Biochemist: The site on this AAA-ATPase is mostly helical and largely nonpolar, with small alanines and glycines among bulkier side chains and a few charges. How does a nanobody cover such an uneven surface without burying polar groups that lack partners?

The target: MGAVTLVGDRQTGKTHGLLAVAVADAIRGRRVVYQAQTLTVAYDHMRDVAEMIPETLIRRVSRTNGKYRIELFNGGVVWFRSHGQEALPASRRIDTYLLDDWASSWVPKAASAAEFLYVAQMAEDA

The starting nanobody: QVQLVESGGGLVQAGGSLRLSCAASGSLSEILSMGWYRQAPGKERELVAAIVSNGSTKYADSVKGRFTISRDNAKNTVYLQMNSLKPEDTAVYYCNFHDLLTSGGLLSLYAYWGKGTPVTVSS

Backbone model:
């Protein structure tokens, strides 16, 4: 399993980089989790990702009870979650896990089990 | 560099049929989807039908059961068979391709559009 950590100043565009990975991996049929600090932030970025994916590829955008996801016709999917959410459907392997605005030295168990893990960590103020 | 050429539009009576074709010229890398949009005067462009690279199809509710999208991958050509046409189907129809280019570790999504082919359905 590979892991890549992105570290930099708060204005480096790390979130945009993670969203681009989410789009690219979903378009190739992969199962992706994007995890933001809050559900409000996760929802905002779900809208961003939905605008980055061609409409012709999107099967459904689901918003049921804060369980946000984008499903593609090719089997790709992106789940949008907050830091406070621990569990994903236990039966589903996640190919790519994206942790945004992460401040901890530990990662969720589901993230450590993913084939690829990308972590955008908070940098110290300069 | 990539050009999409539509054909097959025209004037037809309600209940009739038309078959639209759209062929891509130029170099495409990895076609993700081919599709048809339409725009009636004073209205926003809307998705009519799409076919994804794995063969899955998507249709607007207003055309399900009447329109069929198909493709010829060898010719980079998409087709729209339009049956049981209604005056409400009157619009300019545009074909659309999305192509994925991966080069040097960069991933680029390109959208290509045809110039449009008018379809008029008379009552």

Structural biologist: Structures and changes in binding here are all predicted, and none is measured. Numbering runs sequentially along each chain, without an antibody scheme. Initially, binder Ser33 hydrogen-bonds to target Thr56, while His98 and Leu109 in CDR3 rest on target Pro54.

Biochemist: The first round puts glycine in place of Ala50, in CDR2, and tryptophan in place of Leu109. What happens?

Structural biologist: Computed binding is essentially unchanged, so neither edit stays. Tryptophan extends beyond target Pro54 to Val23, Ile27 and Met52, but glycine only grazes target Thr56, where alanine packed. A gain and a loss may cancel.

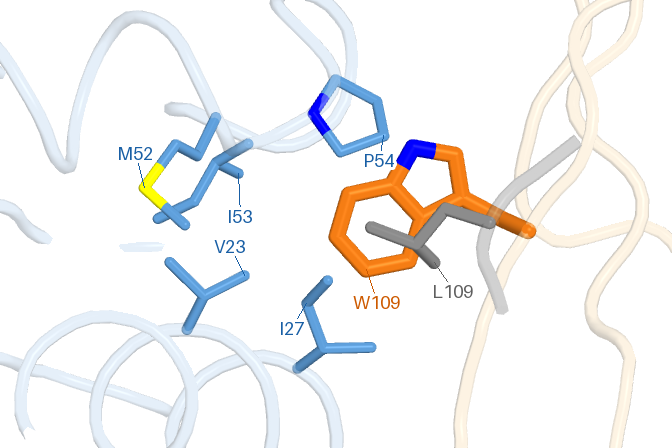
Tryptophan in place of Leu109 near target Val23, Ile27, Met52 and Pro54, with the old side chain gray, the new orange and target residues blue. Throughout, dashed lines are the polar contacts of just the one model drawn; only those that persist from model to model count as bonds in the text.

Biochemist: What about tyrosine in place of Ser33, in CDR1, with tryptophan in place of Leu109?

Structural biologist: The pair is predicted to improve binding and enters the working design. Tyrosine retains the hydrogen bond to target Thr56 and adds packing against Pro54 and Leu57. As the pose shifts, tryptophan leaves target Pro54 to cover Ala20, Val23, Ala24, Ile27 and Met52, hydrogen-bonding to the Met52 backbone. Both rings plausibly bury nonpolar surface while satisfying a polar group, but the credit cannot be divided.

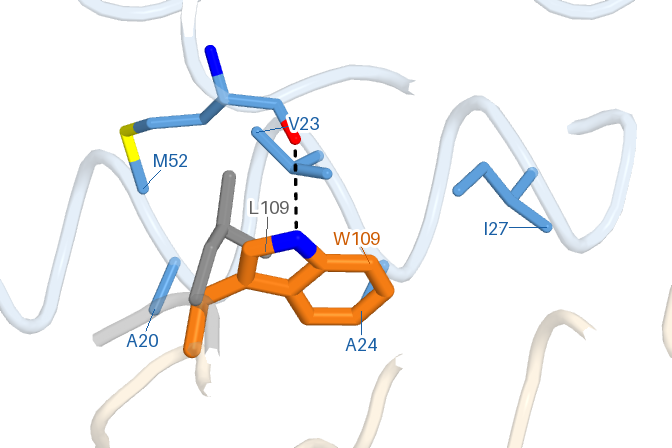
Tryptophan in place of Leu109 near target Ala20, Val23, Ala24, Ile27 and Met52, with the old binder laid onto the new pose.

Biochemist: And tyrosine in place of Leu100, in CDR3?

Structural biologist: The modelled interface deteriorates sharply. Leucine lies against target Ala20 and Ala24, whereas tyrosine meets Val23 and Ile27. The pose moves, and binder Trp109 loses target Ala20. The ring probably fits poorly over the alanines.

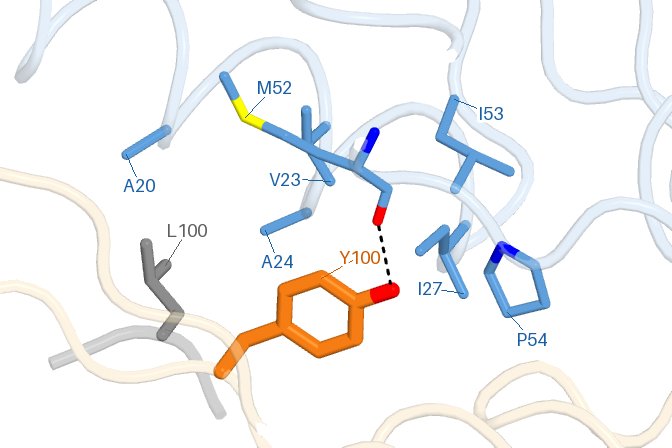
Tyrosine in place of Leu100, with target Ala20, Val23, Ala24 and Ile27.

Biochemist: Next comes tyrosine in place of His98, with leucine in place of Trp109.

Structural biologist: That is a far poorer predicted binder. Tyrosine still rests on target Pro54, but leucine retains only Val23 from tryptophan's patch and cannot supply its side-chain hydrogen bond. Losing the indole is a likely cost, though tyrosine may contribute.

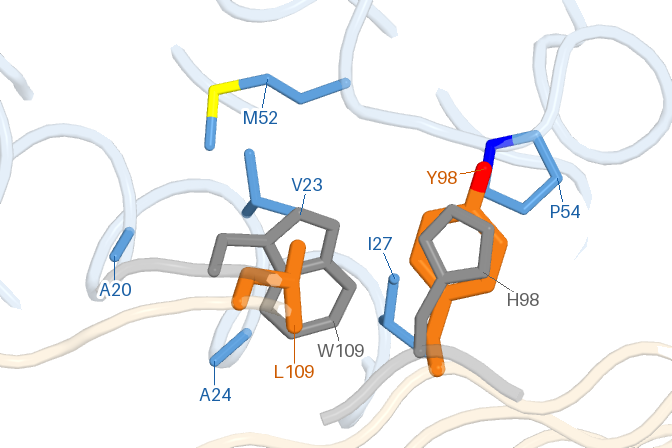
Leucine in place of Trp109 and tyrosine in place of His98, with target Val23, Ile27, Met52 and Pro54.

Biochemist: How does leucine in place of His98 fare alone?

Structural biologist: Computed binding goes down steeply. Histidine packs against target Pro54, while the variant cannot be placed reliably, leaving no new contacts to interpret. Nonpolar character alone seems insufficient here.

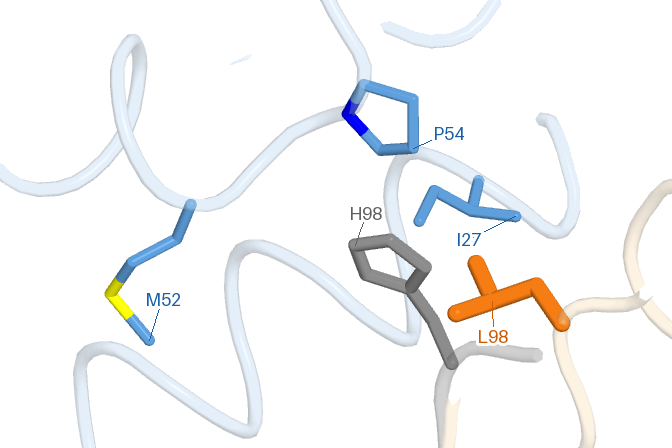
Leucine in place of His98, with target Ile27, Met52 and Pro54.

Biochemist: Elsewhere in CDR3, what does leucine in place of Ser108 do?

Structural biologist: It is predicted to impair binding. Serine brushes target His16 and Ala20, but leucine finds no lasting contact, and binder Leu100 loses target Ala20. The extra bulk may disturb the loop.

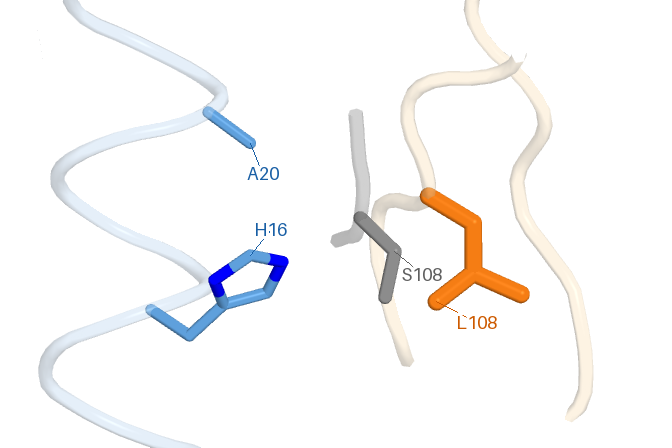
Leucine in place of Ser108, with target His16 and Ala20.

Biochemist: And proline in place of Leu100?

Structural biologist: Predicted binding falls a long way. No dependable pose emerges to compare with leucine's fit over target Ala20 and Ala24. Proline has less reach and restricts the backbone, and either could matter.

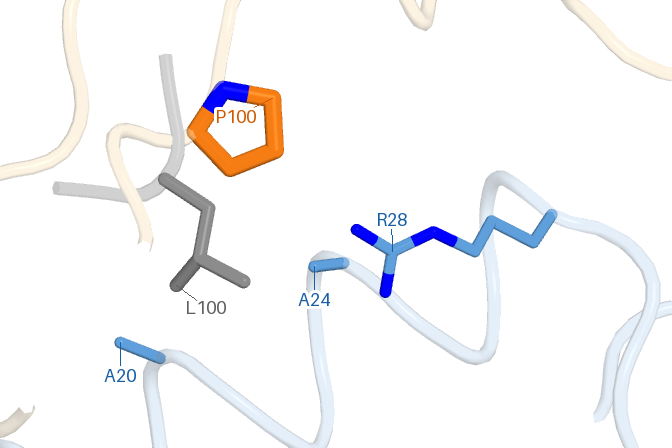
Proline in place of Leu100, with target Ala20, Ala24 and Arg28.

Biochemist: This round pairs threonine in place of Asn54, in CDR2, with histidine in place of Leu107, in CDR3.

Structural biologist: Together they make a much poorer predicted binder. Asparagine lay against target Arg28 and Asn74, and leucine against target Val21. The variant's placement is too uncertain to show new contacts, and neither edit can be singled out.

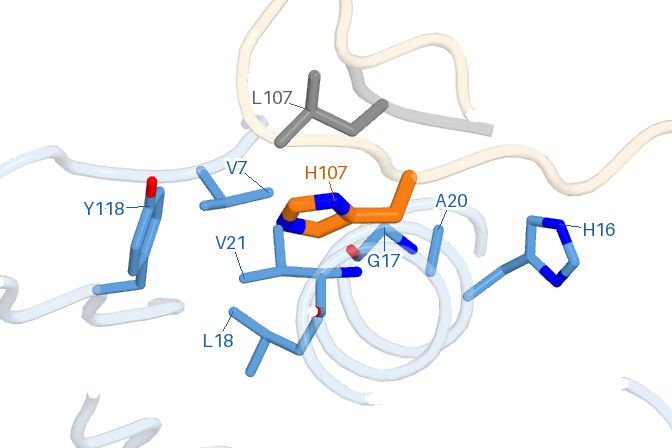
Histidine in place of Leu107 near target Gly17, Ala20 and Val21, with the variant laid onto the earlier pose.

Biochemist: What about aspartate in place of Ser56, in CDR2?

Structural biologist: Computed binding goes up, and aspartate joins the working design. Serine packed against target Phe73, whereas aspartate only skims Phe73 and Asn74, and binder Asn54 loses target Arg28. These contacts do not explain the gain.

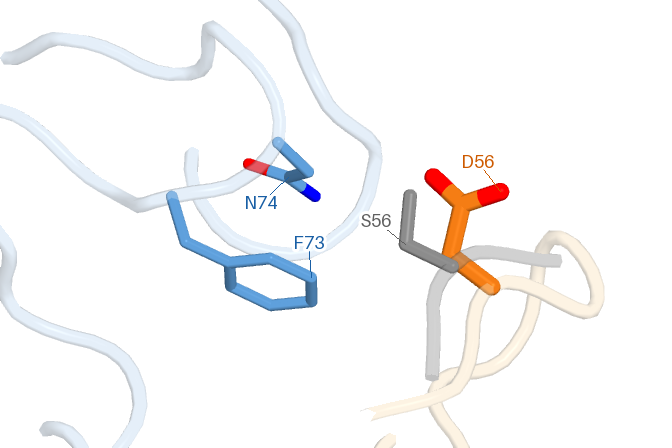
Aspartate in place of Ser56, with target Phe73 and Asn74.

Biochemist: On that background, how does proline in place of Leu100 fare?

Structural biologist: Again it is predicted to impair binding severely, with no trustworthy pose. Together with the tyrosine result, this suggests that target Ala20 and Ala24 suit leucine's flexible, moderately sized side chain.

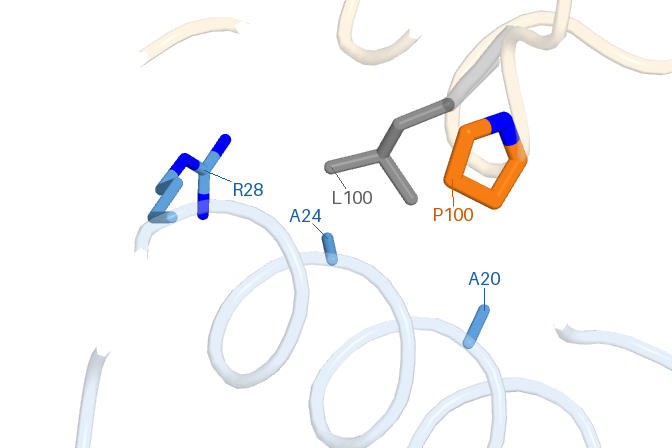
Proline in place of Leu100, beside target Ala20, Ala24 and Arg28.

Biochemist: And arginine in place of Tyr33?

Structural biologist: Computed binding drops greatly. Tyrosine covers target Pro54 and Leu57 and hydrogen-bonds to Thr56, while the arginine variant has no reliable placement. A charge may be poorly tolerated against those nonpolar side chains.

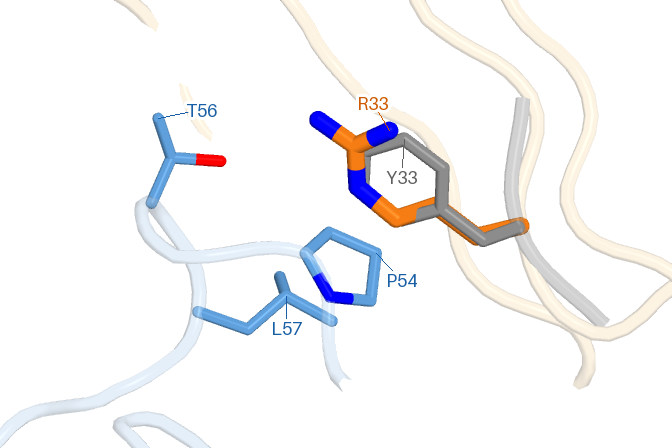
Arginine in place of Tyr33 near target Pro54, Thr56 and Leu57, with the variant laid onto the earlier pose.

Biochemist: Suppose phenylalanine goes in place of both His98 and Trp109.

Structural biologist: The modelled interface deteriorates. Binder Phe98 keeps target Pro54 and adds Ile27, but Phe109 loses target Ala24, Ile27 and the hydrogen bond to Met52. Binder Leu100 also leaves the target alanines, and Tyr37 replaces Tyr33 in hydrogen-bonding to target Thr56. Aromatic character alone seems inadequate, though the edits are not separated.

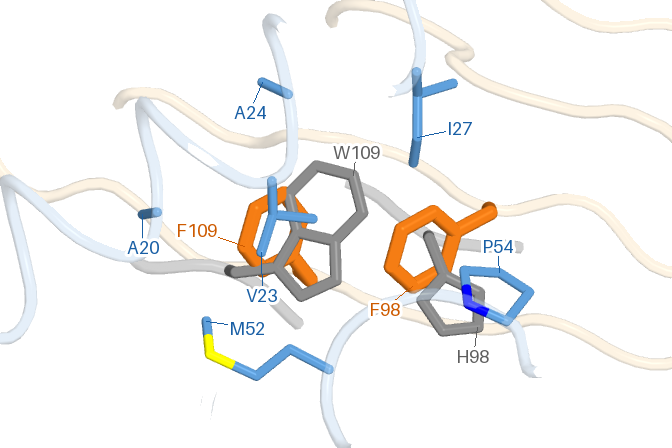
Phenylalanine in place of Trp109 and His98, with target Ala20, Val23, Ile27, Met52 and Pro54.

Biochemist: What does proline in place of Leu107 do?

Structural biologist: It gives a better predicted binder and becomes part of the working design. In the preceding design, leucine only brushes the target helix from His16 to Val21. Proline settles against target Gly17 and Val21, and neighbouring binder Leu106 gains target Gly13 and Lys14. Glycine leaves room for a close approach, and proline may hold the loop in a suitable shape.

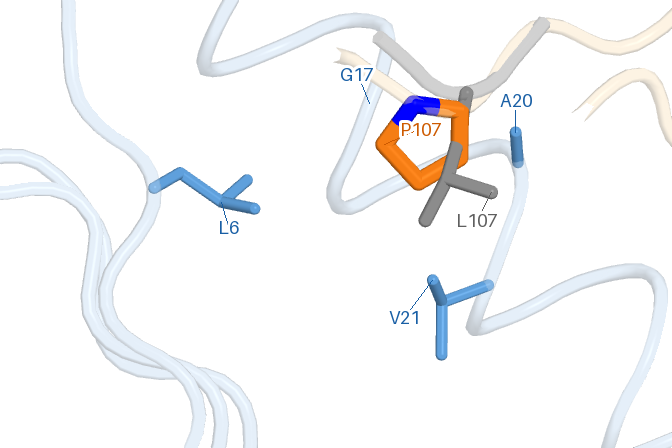
Proline in place of Leu107, with target Leu6, Gly17, Ala20 and Val21.

Biochemist: Then methionine in place of Tyr33, with valine in place of Leu106?

Structural biologist: Computed binding goes down. Methionine makes only glancing contact with target Pro54 and Leu57 and lacks tyrosine's bond to Thr56. Leucine packed against target Leu6, Gly13 and Lys14, whereas the shorter valine just grazes Val7, Gly13 and Gly17. Either loss could be responsible.

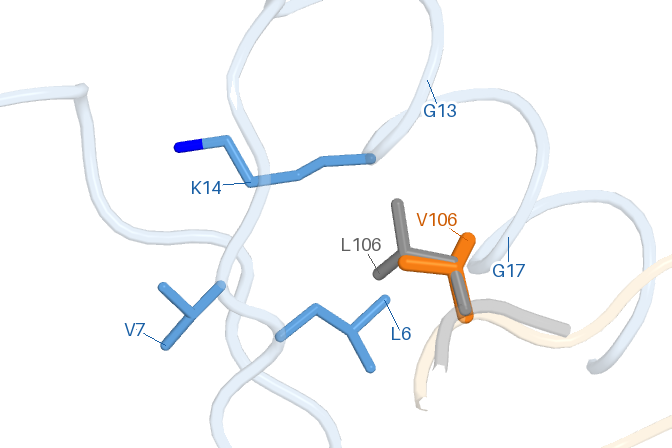
Valine in place of Leu106, with target Leu6, Val7, Gly13, Lys14 and Gly17.

Biochemist: And tryptophan in place of Tyr33?

Structural biologist: This is a poorer predicted binder. Tryptophan still covers target Pro54 and Leu57, but the hydrogen bond to Thr56 disappears, as does the one from binder Lys58 to that residue's backbone. The position appears to need both a ring and a well-placed hydroxyl.

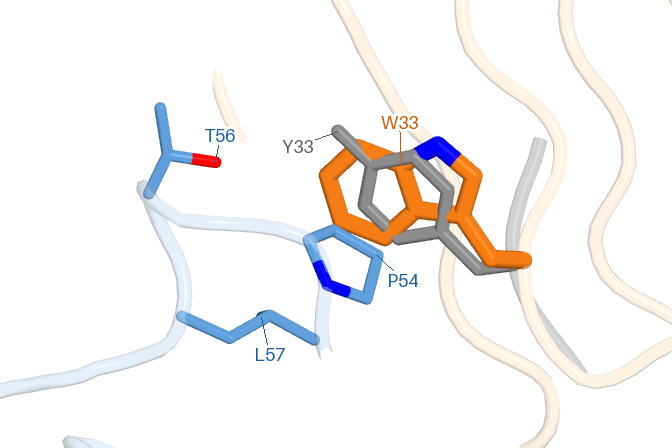
Tryptophan in place of Tyr33, with target Pro54, Thr56 and Leu57.

Biochemist: What about alanine in place of Lys58, in CDR2?

Structural biologist: It is predicted to impair binding heavily. Lysine hydrogen-bonds to the backbone of target Thr56, and the variant yields no credible pose. Alanine has neither the reach nor the amino group, so an anchor is probably lost.

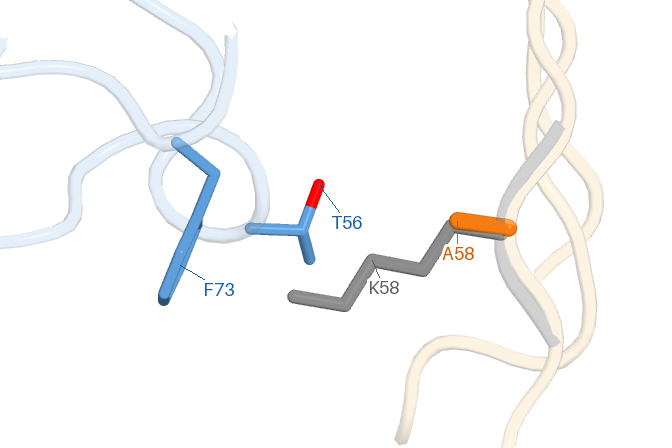
Alanine in place of Lys58 near target Thr56 and Phe73, with the variant laid onto the earlier pose.

Biochemist: Which design comes out best overall?

Structural biologist: The one carrying Tyr33, Asp56, Pro107 and Trp109. It is a far better predicted binder than the start, with a confidently modelled interface.

Its sequence: QVQLVESGGGLVQAGGSLRLSCAASGSLSEILYMGWYRQAPGKERELVAAIVSNGDTKYADSVKGRFTISRDNAKNTVYLQMNSLKPEDTAVYYCNFHDLLTSGGLPSWYAYWGKGTPVTVSS

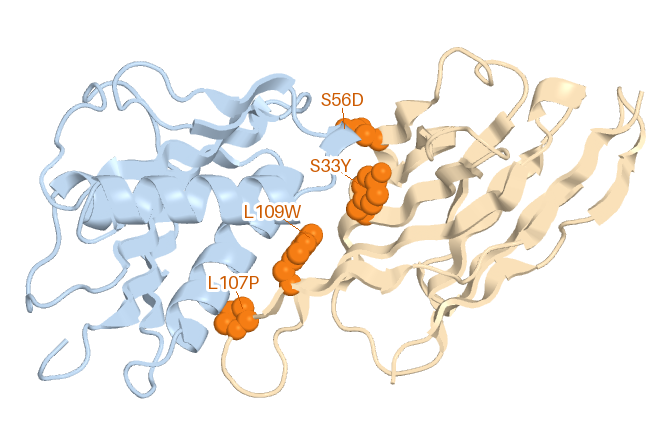
The whole final complex, with the target pale blue, the binder pale orange and side chains that differ from the start as orange spheres.

Biochemist: So what does this target want from a binder?

Structural biologist: The predictions favor close nonpolar packing secured by hydrogen bonds. In CDR3, that means Trp109 spanning target Ala20 to Ile27 and bonding to the Met52 backbone, Leu100 over target Ala20 and Ala24, and His98 against target Pro54. Compact Pro107 suits target Gly17 and Val21, with binder Leu106 reaching target Gly13 and Lys14.

Around target Thr56, they favor binder Tyr33 for its ring and hydroxyl, and Lys58 for its reach to the backbone. Binder Asp56 is preferred over serine for unclear reasons, and binder Glu30, never edited, forms a salt bridge with target Arg28.

They disfavor tyrosine or proline at binder position 100, leucine at 98 or 108, arginine or tryptophan at 33, and alanine at 58. Smaller side chains at 106 or 109 also look unpromising, although they appear only in paired edits.